Side-chain requirements of a minibinder against a Streptomyces DUF6197 family protein

The surface that the binder covers on this Streptomyces DUF6197 family protein is built from several helices and neighbouring loops. It presents methionine, leucine and aromatic side chains alongside acidic residues and arginines. The binder is a helical protein of 93 residues. All structures described here are computed, and each effect on binding comes from a calculation on the modelled interface rather than from a measurement.

Target sequence: MAPDEVLRKAATIIDRDGHNKYGSFAWPPPGDPNADSARIQPVEEAGRSAPVSATGAIERAAWGTVMEFALSTPNFDAQYAQCLQAQNYFLRWVRRNCAIWDVSSWNDDRDTTAEDVARALRQAARDWPAWSAAARA

Starting binder sequence: MSDEEELELVKEGLKGIIGIMFSMSKESFEMFKKIRETDKYKRIKESVERLDEKVKKGEIPEEEQAQLIKRLLLVIDDMEKMYEEFKKEEEEQ

The predicted pose of the binder on its target:
């Protein structure tokens, strides 16, 4: 997948699975501290389906899970370079367009909403062809 | 310790570090700077390199284990590259 395809898919993942701050995915699940422990989702399942940060969404777009669980997936090797390329591109896009040094700081900023994250991912995807053409020049 | 046992310990020891570094934040960069100097990380890196030499010699017969060793080495190398890039970018600020 090219970076723009990965980023569009990541935006869809934010819309579908929810947005998370202060971690690539939500764990332990937010909930009642008195809740039955049998209801706690396994951590690997959370990597696939829990709310994600922008970074976690890009990883889930590439592998169906987050980086630390992707090592054991059959598609790890095929998607590794594309995931890193999309992450590095989005980092540069956030620096330029949001004036914040890193994606995690922007993602976790109190004023950054889930809608802001999904919109940024889609806008970065839209900007990719021009960015890619300029890099080759 | 068997190669299989060593590989499992290395994989488990790296999971947290991978999660930290691939968050791609200034905080992650600073944590990895400290982690890189620990005996634990240095031993993990040495183990992966030693296991990779066995893969090259055909001494790791299980294909899935050989593939995991190659993936771990790839990820270690890229974390080191990401650290060097963040360091350069920070100096330019």
């Amino acid at each position: 997948m090219a970076p723009d395809e990965v980023l569009r898919k990541a935006a869809t993942i934010i819309d579908r699975d929810g947005h998370n701050k202060y971690g690539s995915f939500a764990w332990p699940p937010p909930g009642d501290p008195n809740a039955d422990s049998a209801r706690i989702q396994p951590v690997e399942e959370a990597g696939r389906s829990a709310p994600v940060s922008a970074t976690g969404a890009i990883e889930r777009a590439a592998w169906g899970t987050v980086m630390e669980f992707a090592l054991s997936t059959p598609n790890f090797d095929a998607q590794y370079a594309q995931c890193l390329q999309a992450q590095n591109y989005f980092l540069r896009w956030v620096r330029r367009n949001c004036a914040i040094w890193d994606v995690s700081s922007w993602n976790d900023d109190r004023d950054t909403t889930a809608e802001d994250v999904a919109r940024a991912l889609r806008q970065a995807a839209r900007d990719w062809p021009a960015w890619s053409a300029a890099a080759r020049a | 310790m068997s190669d299989e046992e060593e590989l499992e310990l290395v994989k488990e020891g790296l999971k947290g570090i991978i999660g930290i570094m691939f968050s791609m934040s200034k905080e992650s960069f600073e944590m990895f700077k400290k982690i890189r100097e620990t005996d634990k990380y240095k031993r993990i890196k040495e183990s992966v390199e030693r296991l990779d030499e066995k893969v090259k010699k055909g001494e790791i017969p299980e294909e899935e284990q050989a593939q995991l060793i190659k993936r771990l080495l790839l990820v270690i190398d890229d974390m080191e590259k990401m650290y060097e890039e963040f360091k350069k970018e920070e100096e330019e600020q």

In the starting model, Ile18 and Phe22 of the binder's first helix lie against target Met67, and the stretch that follows meets the target around Trp101 to Ser104. The binder's fourth helix runs from target Leu71, past Tyr80, to Arg92 and Arg95. Each design below makes one binder substitution in the working design, meaning the best sequence found up to that point.

V75F places an aromatic ring in the fourth helix, where Val75 rests against target Met67 and Tyr80. The design is a far poorer predicted binder and is set aside. The calculation yields no reliable arrangement of the complex, so there are no new contacts to examine. A plausible inference is that the ring is too large for the space between the helix and the target.

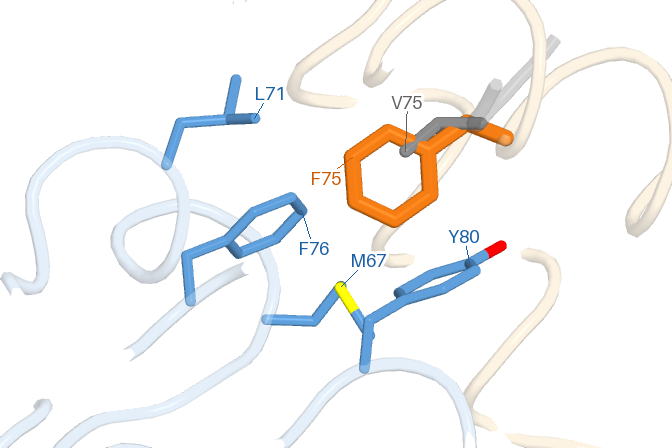
V75F with target Met67, Leu71, Phe76 and Tyr80, showing the old side chain in gray, the new one in orange and target residues in blue. Here and below, any dashes link polar atoms that lie close in one sampled model; a bond that most other predictions lack is treated as absent in the text.

K15R exchanges one positive side chain for another in the first helix, where Lys15 only grazes target Glu68. Predicted affinity rises, and this becomes the working design. Arg15 lies against target Glu68 and Phe69, while binder Phe29 gains contact with target Trp101. The flat, charged guanidinium group probably suits a site where an acidic residue adjoins an aromatic one.

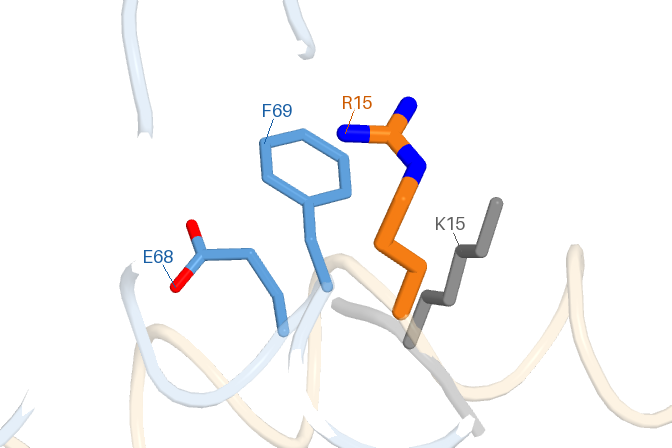
K15R beside target Glu68 and Phe69.

F22W enlarges a ring in the first helix that contacts target Met67, Tyr80 and Leu84. The modelled interaction is essentially unchanged, and Phe22 is retained. Tryptophan keeps these partners and also reaches target Glu59 and Trp63. The site appears to have room for a larger aromatic group, although touching more residues brings no clear benefit.

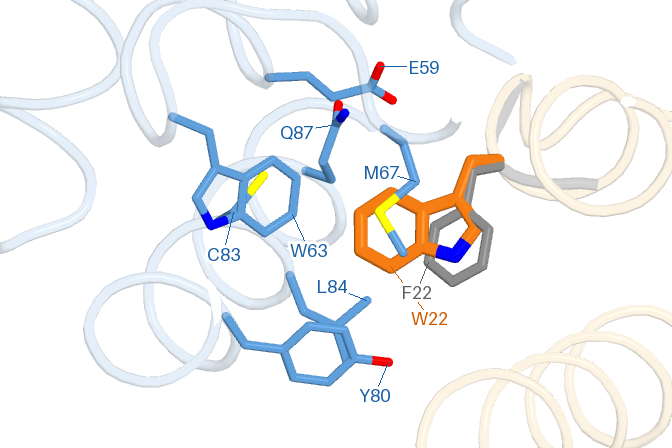
F22W among target Glu59, Trp63, Met67, Tyr80 and Leu84.

V75P replaces the valine facing target Met67 and Tyr80 with proline. The calculation strongly disfavors this design, and valine stays. The binder cannot be placed on the target with any certainty. Proline lacks the amide hydrogen needed for helical hydrogen bonding, so it may distort the fourth helix where it crosses the target.

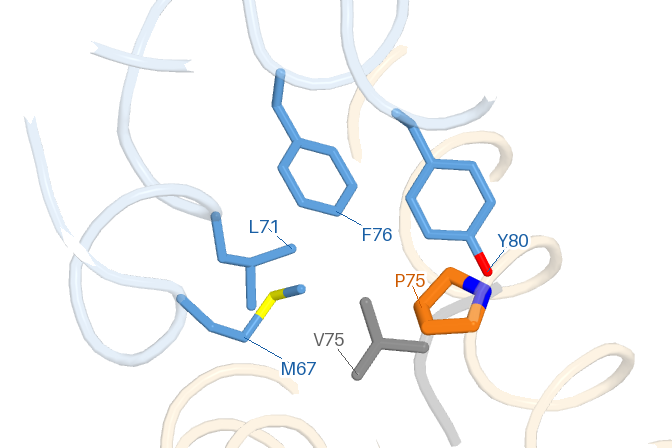
V75P with target Met67, Leu71, Phe76 and Tyr80.

E37K reverses a charge in the second helix, where Glu37 has no persistent contact with the target. Predicted affinity stays about level, and the substitution is not kept. Lysine finds no lasting partner either, which suggests that this position is too remote for its charge to matter much.

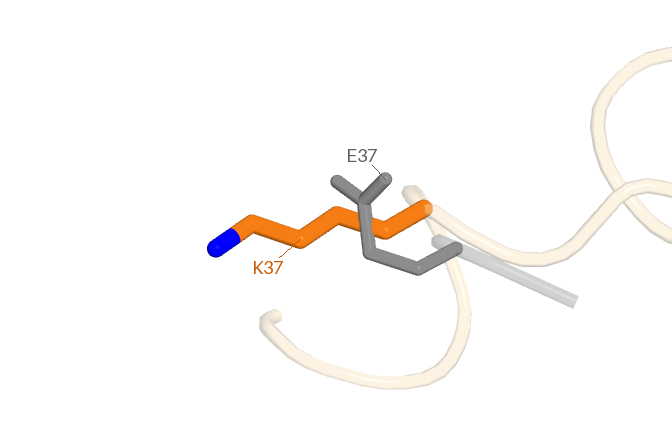
E37K, with no target residue near enough to draw.

F22N puts a small polar amide in place of the ring that meets target Met67, Tyr80 and Leu84. The modelled interaction gets much weaker, so Phe22 remains. Asn22 still touches Met67 and forms a hydrogen bond to target Glu59, but it loses Tyr80 and Leu84. New contacts elsewhere, from binder Met24 and Phe86 to target Leu91 and from binder Asp78 to target Leu84, do not compensate. Since tryptophan is tolerated, the likely requirement is a broad nonpolar surface, which a hydrogen bond does not replace.

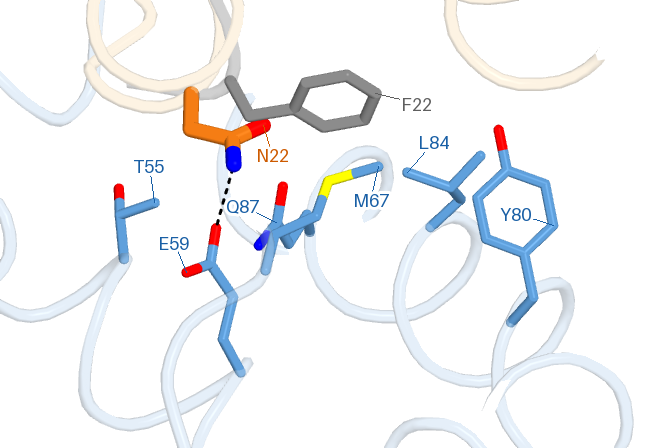
F22N among target Glu59, Met67, Tyr80 and Leu84.

L72M substitutes a flexible, unbranched side chain for a fourth-helix leucine that makes only glancing contact with target Leu71. The result is a far better predicted binder and becomes the working design, with K15R retained. Met72 itself has no persistent target contact. Instead, binder Leu14 and Ile18 now meet target Leu71, and Ile18 also reaches target Phe76. Binder Arg15 leaves target Glu68, and hydrogen bonds from binder Ser23 to target Ser104 and from binder Arg71 to the backbone of target Leu71 are lost. The effect seems indirect: methionine may let the helices settle so that the first covers more nonpolar surface.

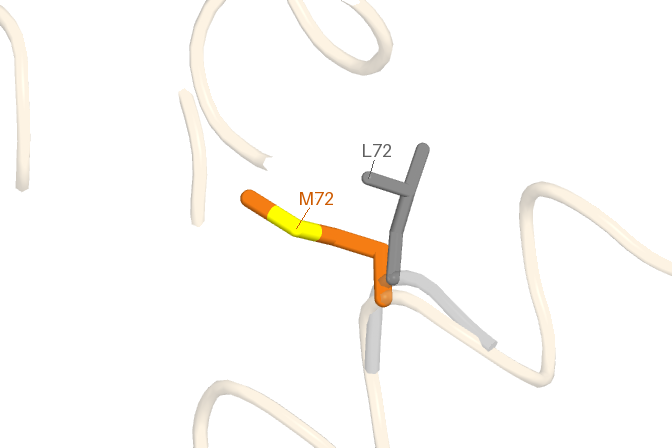
L72M, with the old binder laid onto the new pose and no target residue near enough to draw.

M24Q alters the loop after the first helix. In the working design, Met24 nestles among target Thr55, Gln87, Leu91 and Val103, and its backbone forms hydrogen bonds with those of Val103 and Ser104. Predicted affinity falls sharply, and methionine is kept. Gln24 only brushes target Gln87, Asn88, Trp101 and Asp102, probably because its amide is costly to bury in a partly nonpolar pocket. The first helix also changes partners: binder Lys11 bonds to target Ser72, and Arg15 lies against target Glu68 and Phe69. Meanwhile, binder Leu14, Ile18 and Met21 lose their nonpolar contacts with target Leu71, Phe76 and Tyr80, respectively.

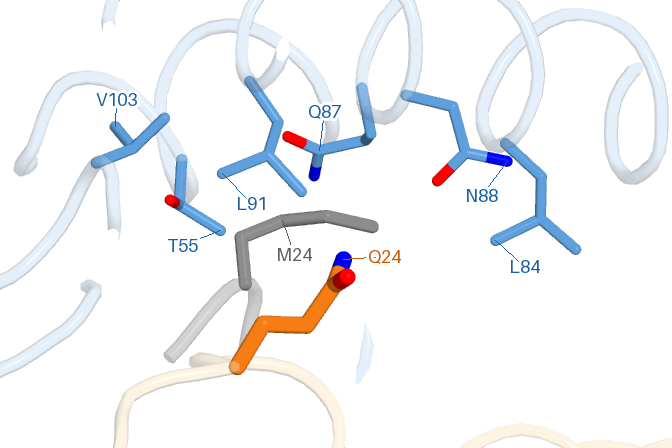
M24Q with target Thr55, Gln87, Asn88, Leu91 and Val103.

M24F offers an aromatic ring to the same pocket, where methionine contacts target Thr55, Gln87, Leu91 and Val103. This design is heavily disfavored by the calculation and is dropped. Phe24 retains only Gln87, and the first helix changes partners as it does with glutamine. Nonpolar character alone is apparently insufficient, and the two substitutions together suggest a need for a side chain that is also slender and flexible.

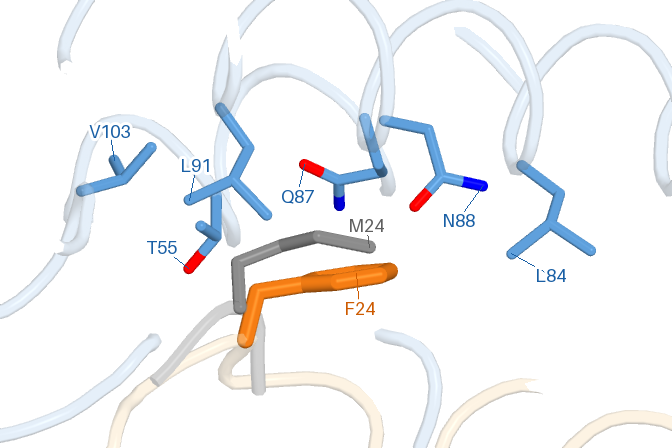
M24F with target Thr55, Gln87, Leu91 and Val103.

E64D shortens an acidic residue in the fourth helix that has no regular partner on the target. The modelled interaction gets weaker, and Glu64 stays. Asp64 also remains out of steady contact, but binder Ile18 loses target Phe76. Aspartate's lower tendency to form helices could contribute, though the local contacts do not explain the result.

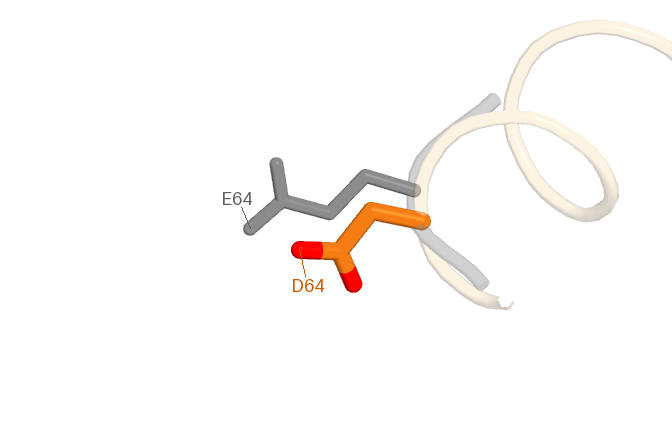
E64D, with the old binder superimposed on the new pose and no target residue within drawing range.

G19K adds a long, positive side chain to the first helix, where Gly19 lies just within reach of target Met67. The design is a much poorer predicted binder and is not carried forward. Lys19 contacts target Glu68, binder Arg15 bonds to that residue's backbone, and binder Ser25 meets target Asp102. However, binder Leu14, Ile18 and Met21 lose the same nonpolar contacts as in the Met24 variants. Accommodating lysine may displace the helix, at a cost greater than any attraction to the glutamate.

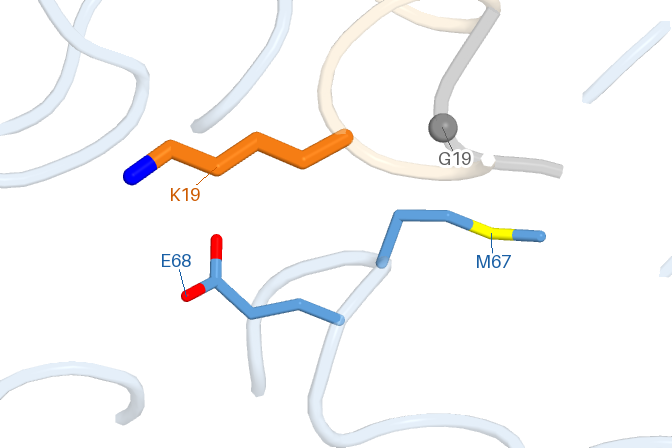
G19K beside target Met67 and Glu68.

L14Y introduces a phenolic ring where first-helix Leu14 meets target Leu71. Predicted affinity falls, so leucine is retained. Tyr14 still touches Leu71, and binder Arg71 lies against target Asp77, but Arg71 loses target Phe76. The contact of binder Phe22 with target Gln87 and the hydrogen bond from binder Gln67 to target Asp77 also disappear. The larger ring seems to keep its own partner at the expense of the fit elsewhere.

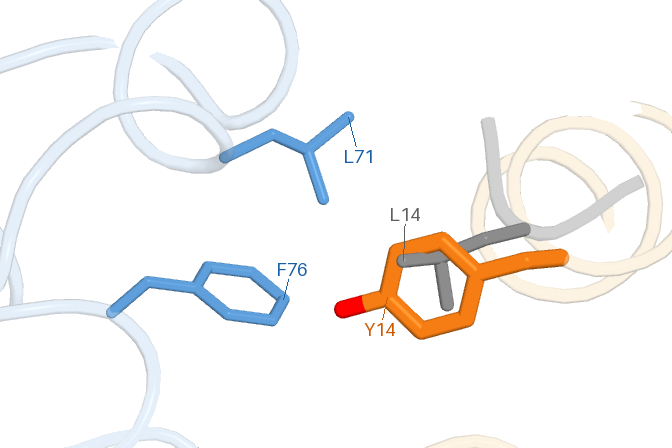
L14Y beside target Leu71 and Phe76.

V10A trims a first-helix valine that makes no sustained contact with the target. The calculation disfavors the change, and Val10 stays. Alanine makes no such contact either, yet the first helix trades partners as in the Met24 variants, with Lys11 and Arg15 gaining contacts while Leu14, Ile18 and Met21 lose them. Valine may help to position this helix through packing within the binder.

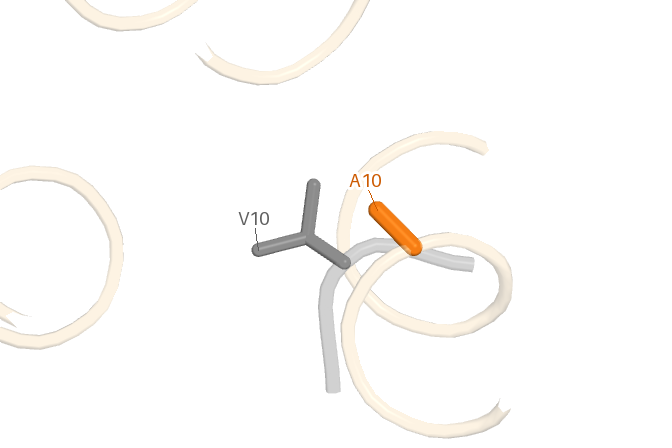
V10A, with the old binder overlaid on the new pose and no target residue close enough to show.

V75I adds a single carbon to Val75, which in the working design rests on target Tyr80. The modelled interaction becomes far weaker, and valine is kept. Ile75 reaches target Leu71 and Phe76 as well as Tyr80, but binder Leu14, Ile18 and Met21 lose their respective contacts with those same residues. Isoleucine may crowd out the first helix. Together with the phenylalanine and proline results, this suggests that the position needs a compact residue that preserves the helical backbone.

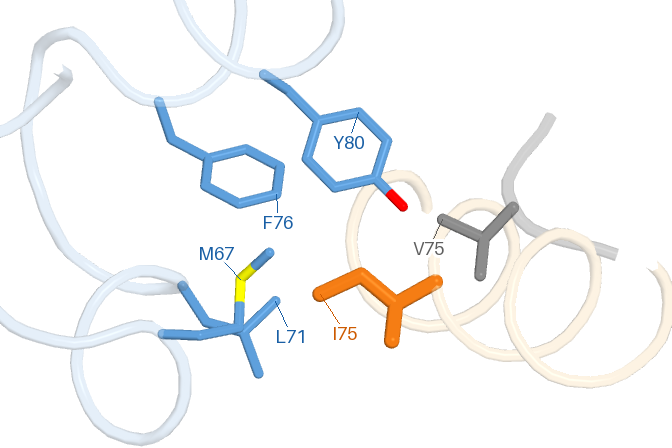
V75I with target Met67, Leu71, Phe76 and Tyr80.

D78N removes the charge from a fourth-helix aspartate that hydrogen-bonds to target Tyr80 and lies against both Tyr80 and Leu84. Predicted affinity drops steeply, leaving Asp78 in place. Asn78 keeps the bond and contact with Tyr80 but loses Leu84, and the same nonpolar contacts of the first helix disappear. A carboxylate may be the better acceptor for the tyrosine hydroxyl, so keeping a hydrogen bond need not mean keeping its value.

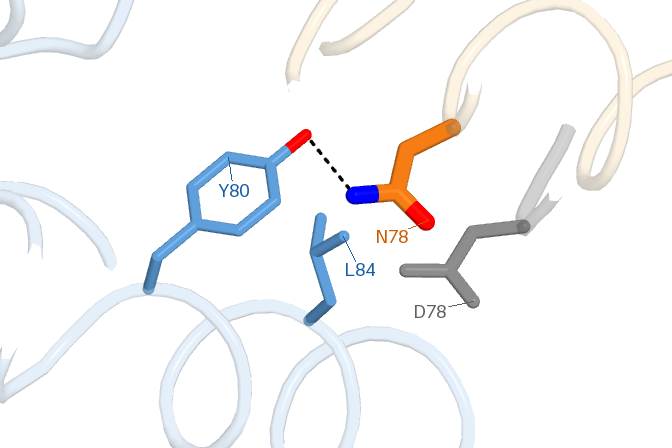
D78N beside target Tyr80 and Leu84.

Q93W changes the binder's C-terminal residue, which leans on target Trp101. This design is a poorer predicted binder and is set aside. Trp93 contacts the same tryptophan without finding another partner. Binder Arg15 and Ser23 recover earlier contacts, while Leu14, Ile18 and Met21 again lose theirs. The local contacts do not reveal how a terminal substitution produces this distant change.

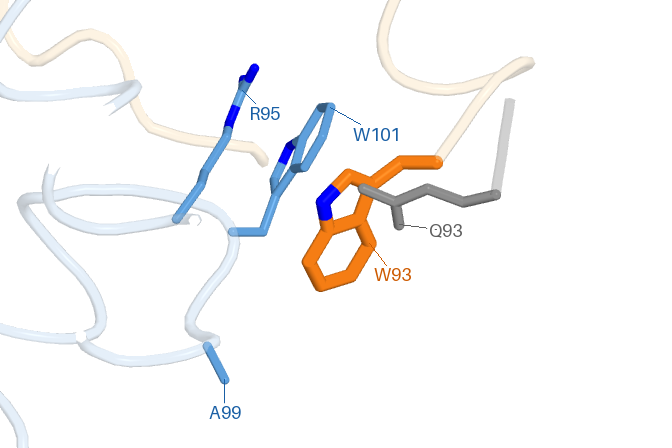
Q93W with target Arg95, Ala99 and Trp101.

E85Q neutralizes a fourth-helix glutamate that forms a salt bridge with target Arg92. The substitution is strongly disfavored by the calculation and is not kept. Gln85 scarcely reaches Arg92, and although binder Ser23 and Arg71 regain hydrogen bonds, the first helix loses the same nonpolar contacts. Because glutamine is close to glutamate in size, the missing charge is the likely cause.

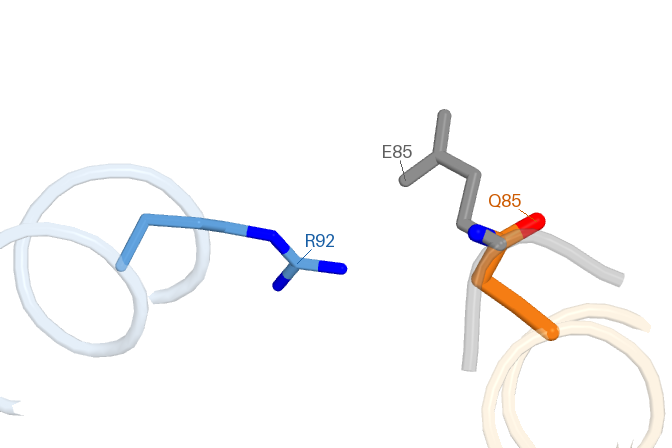
E85Q beside target Arg92.

E85W replaces the same partner of target Arg92 with a bulky indole. The modelled interaction weakens greatly, and Glu85 remains. Trp85 makes only marginal contact with target Arg95, and the binder shifts on the target, bringing Val75 onto target Met67 while Leu14, Ile18 and Met21 lose contacts. Both substitutions at this position remove the salt bridge, supporting the inference that it helps hold the binder in place.

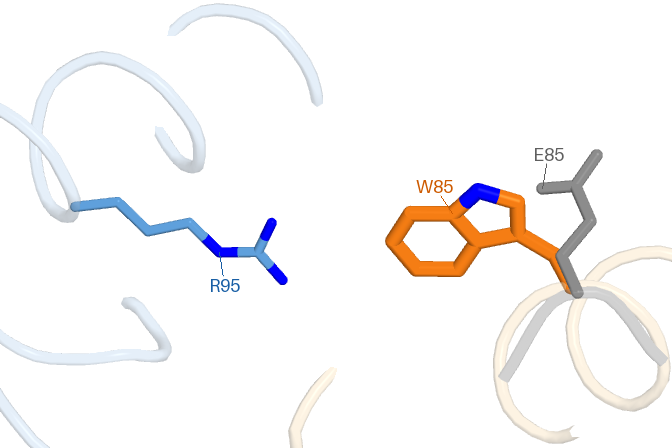
E85W near target Arg95, with the old binder laid onto the new pose.

G19S puts a small hydroxyl-bearing side chain at the first-helix glycine that skims target Met67. Predicted affinity is about the same, and glycine is retained. Ser19 touches Met67 just as lightly. The contrast with lysine suggests that a small residue fits here without moving the helix.

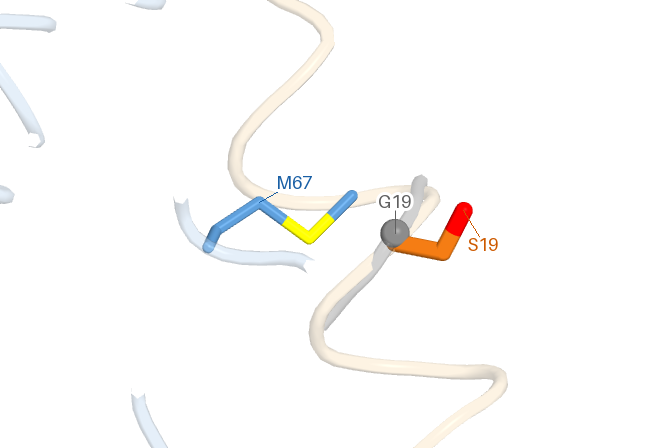
G19S beside target Met67.

The best design overall carries K15R and L72M. It is a far better predicted binder than the starting sequence, and its interface is modelled with confidence. L72M gives the larger step, although it is assessed only in the presence of Arg15.

Final binder sequence: MSDEEELELVKEGLRGIIGIMFSMSKESFEMFKKIRETDKYKRIKESVERLDEKVKKGEIPEEEQAQLIKRMLLVIDDMEKMYEEFKKEEEEQ

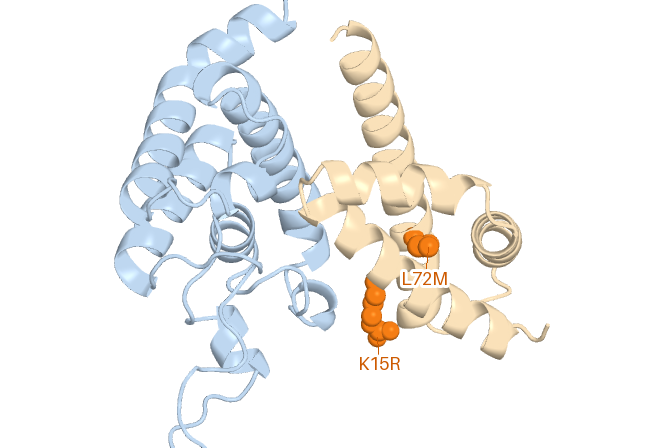
The final complex, with the target in pale blue, the binder in pale orange and the side chains changed by K15R and L72M as orange spheres.

The predictions favor a binder that covers the nonpolar surface formed by target Met67, Leu71, Phe76, Tyr80 and Leu84. On the first helix, this means Leu14, Ile18 and Met21, with an aromatic ring at position 22, either phenylalanine or tryptophan. The fourth helix adds a compact valine at 75 and aspartate at 78, both facing target Tyr80. In the loop, a flexible methionine at 24 is favored for the pocket by target Leu91 and Val103. Charge pairs flank this region, with binder Arg71 opposite target Asp77, Glu85 opposite Arg92, and Glu89 opposite Arg92 and Arg95, though only the Glu85 pair is probed by substitution. Methionine at 72 and arginine at 15 are each favored when introduced, even though neither is a principal contact in the final model.

The calculations argue against added bulk at binder positions 14 and 75, proline at 75, lysine at 19, a polar amide at 22 or 24, an aromatic ring at 24, tryptophan at 93, and loss of the negative charge at 78 or 85. Shortening Val10 or Glu64 is also disfavored, so residues outside the interface cannot be assumed free to vary. Many disfavored designs gain peripheral contacts while the first helix loses contacts with target Leu71, Phe76 and Tyr80, and the predictions consistently favor keeping that nonpolar packing intact.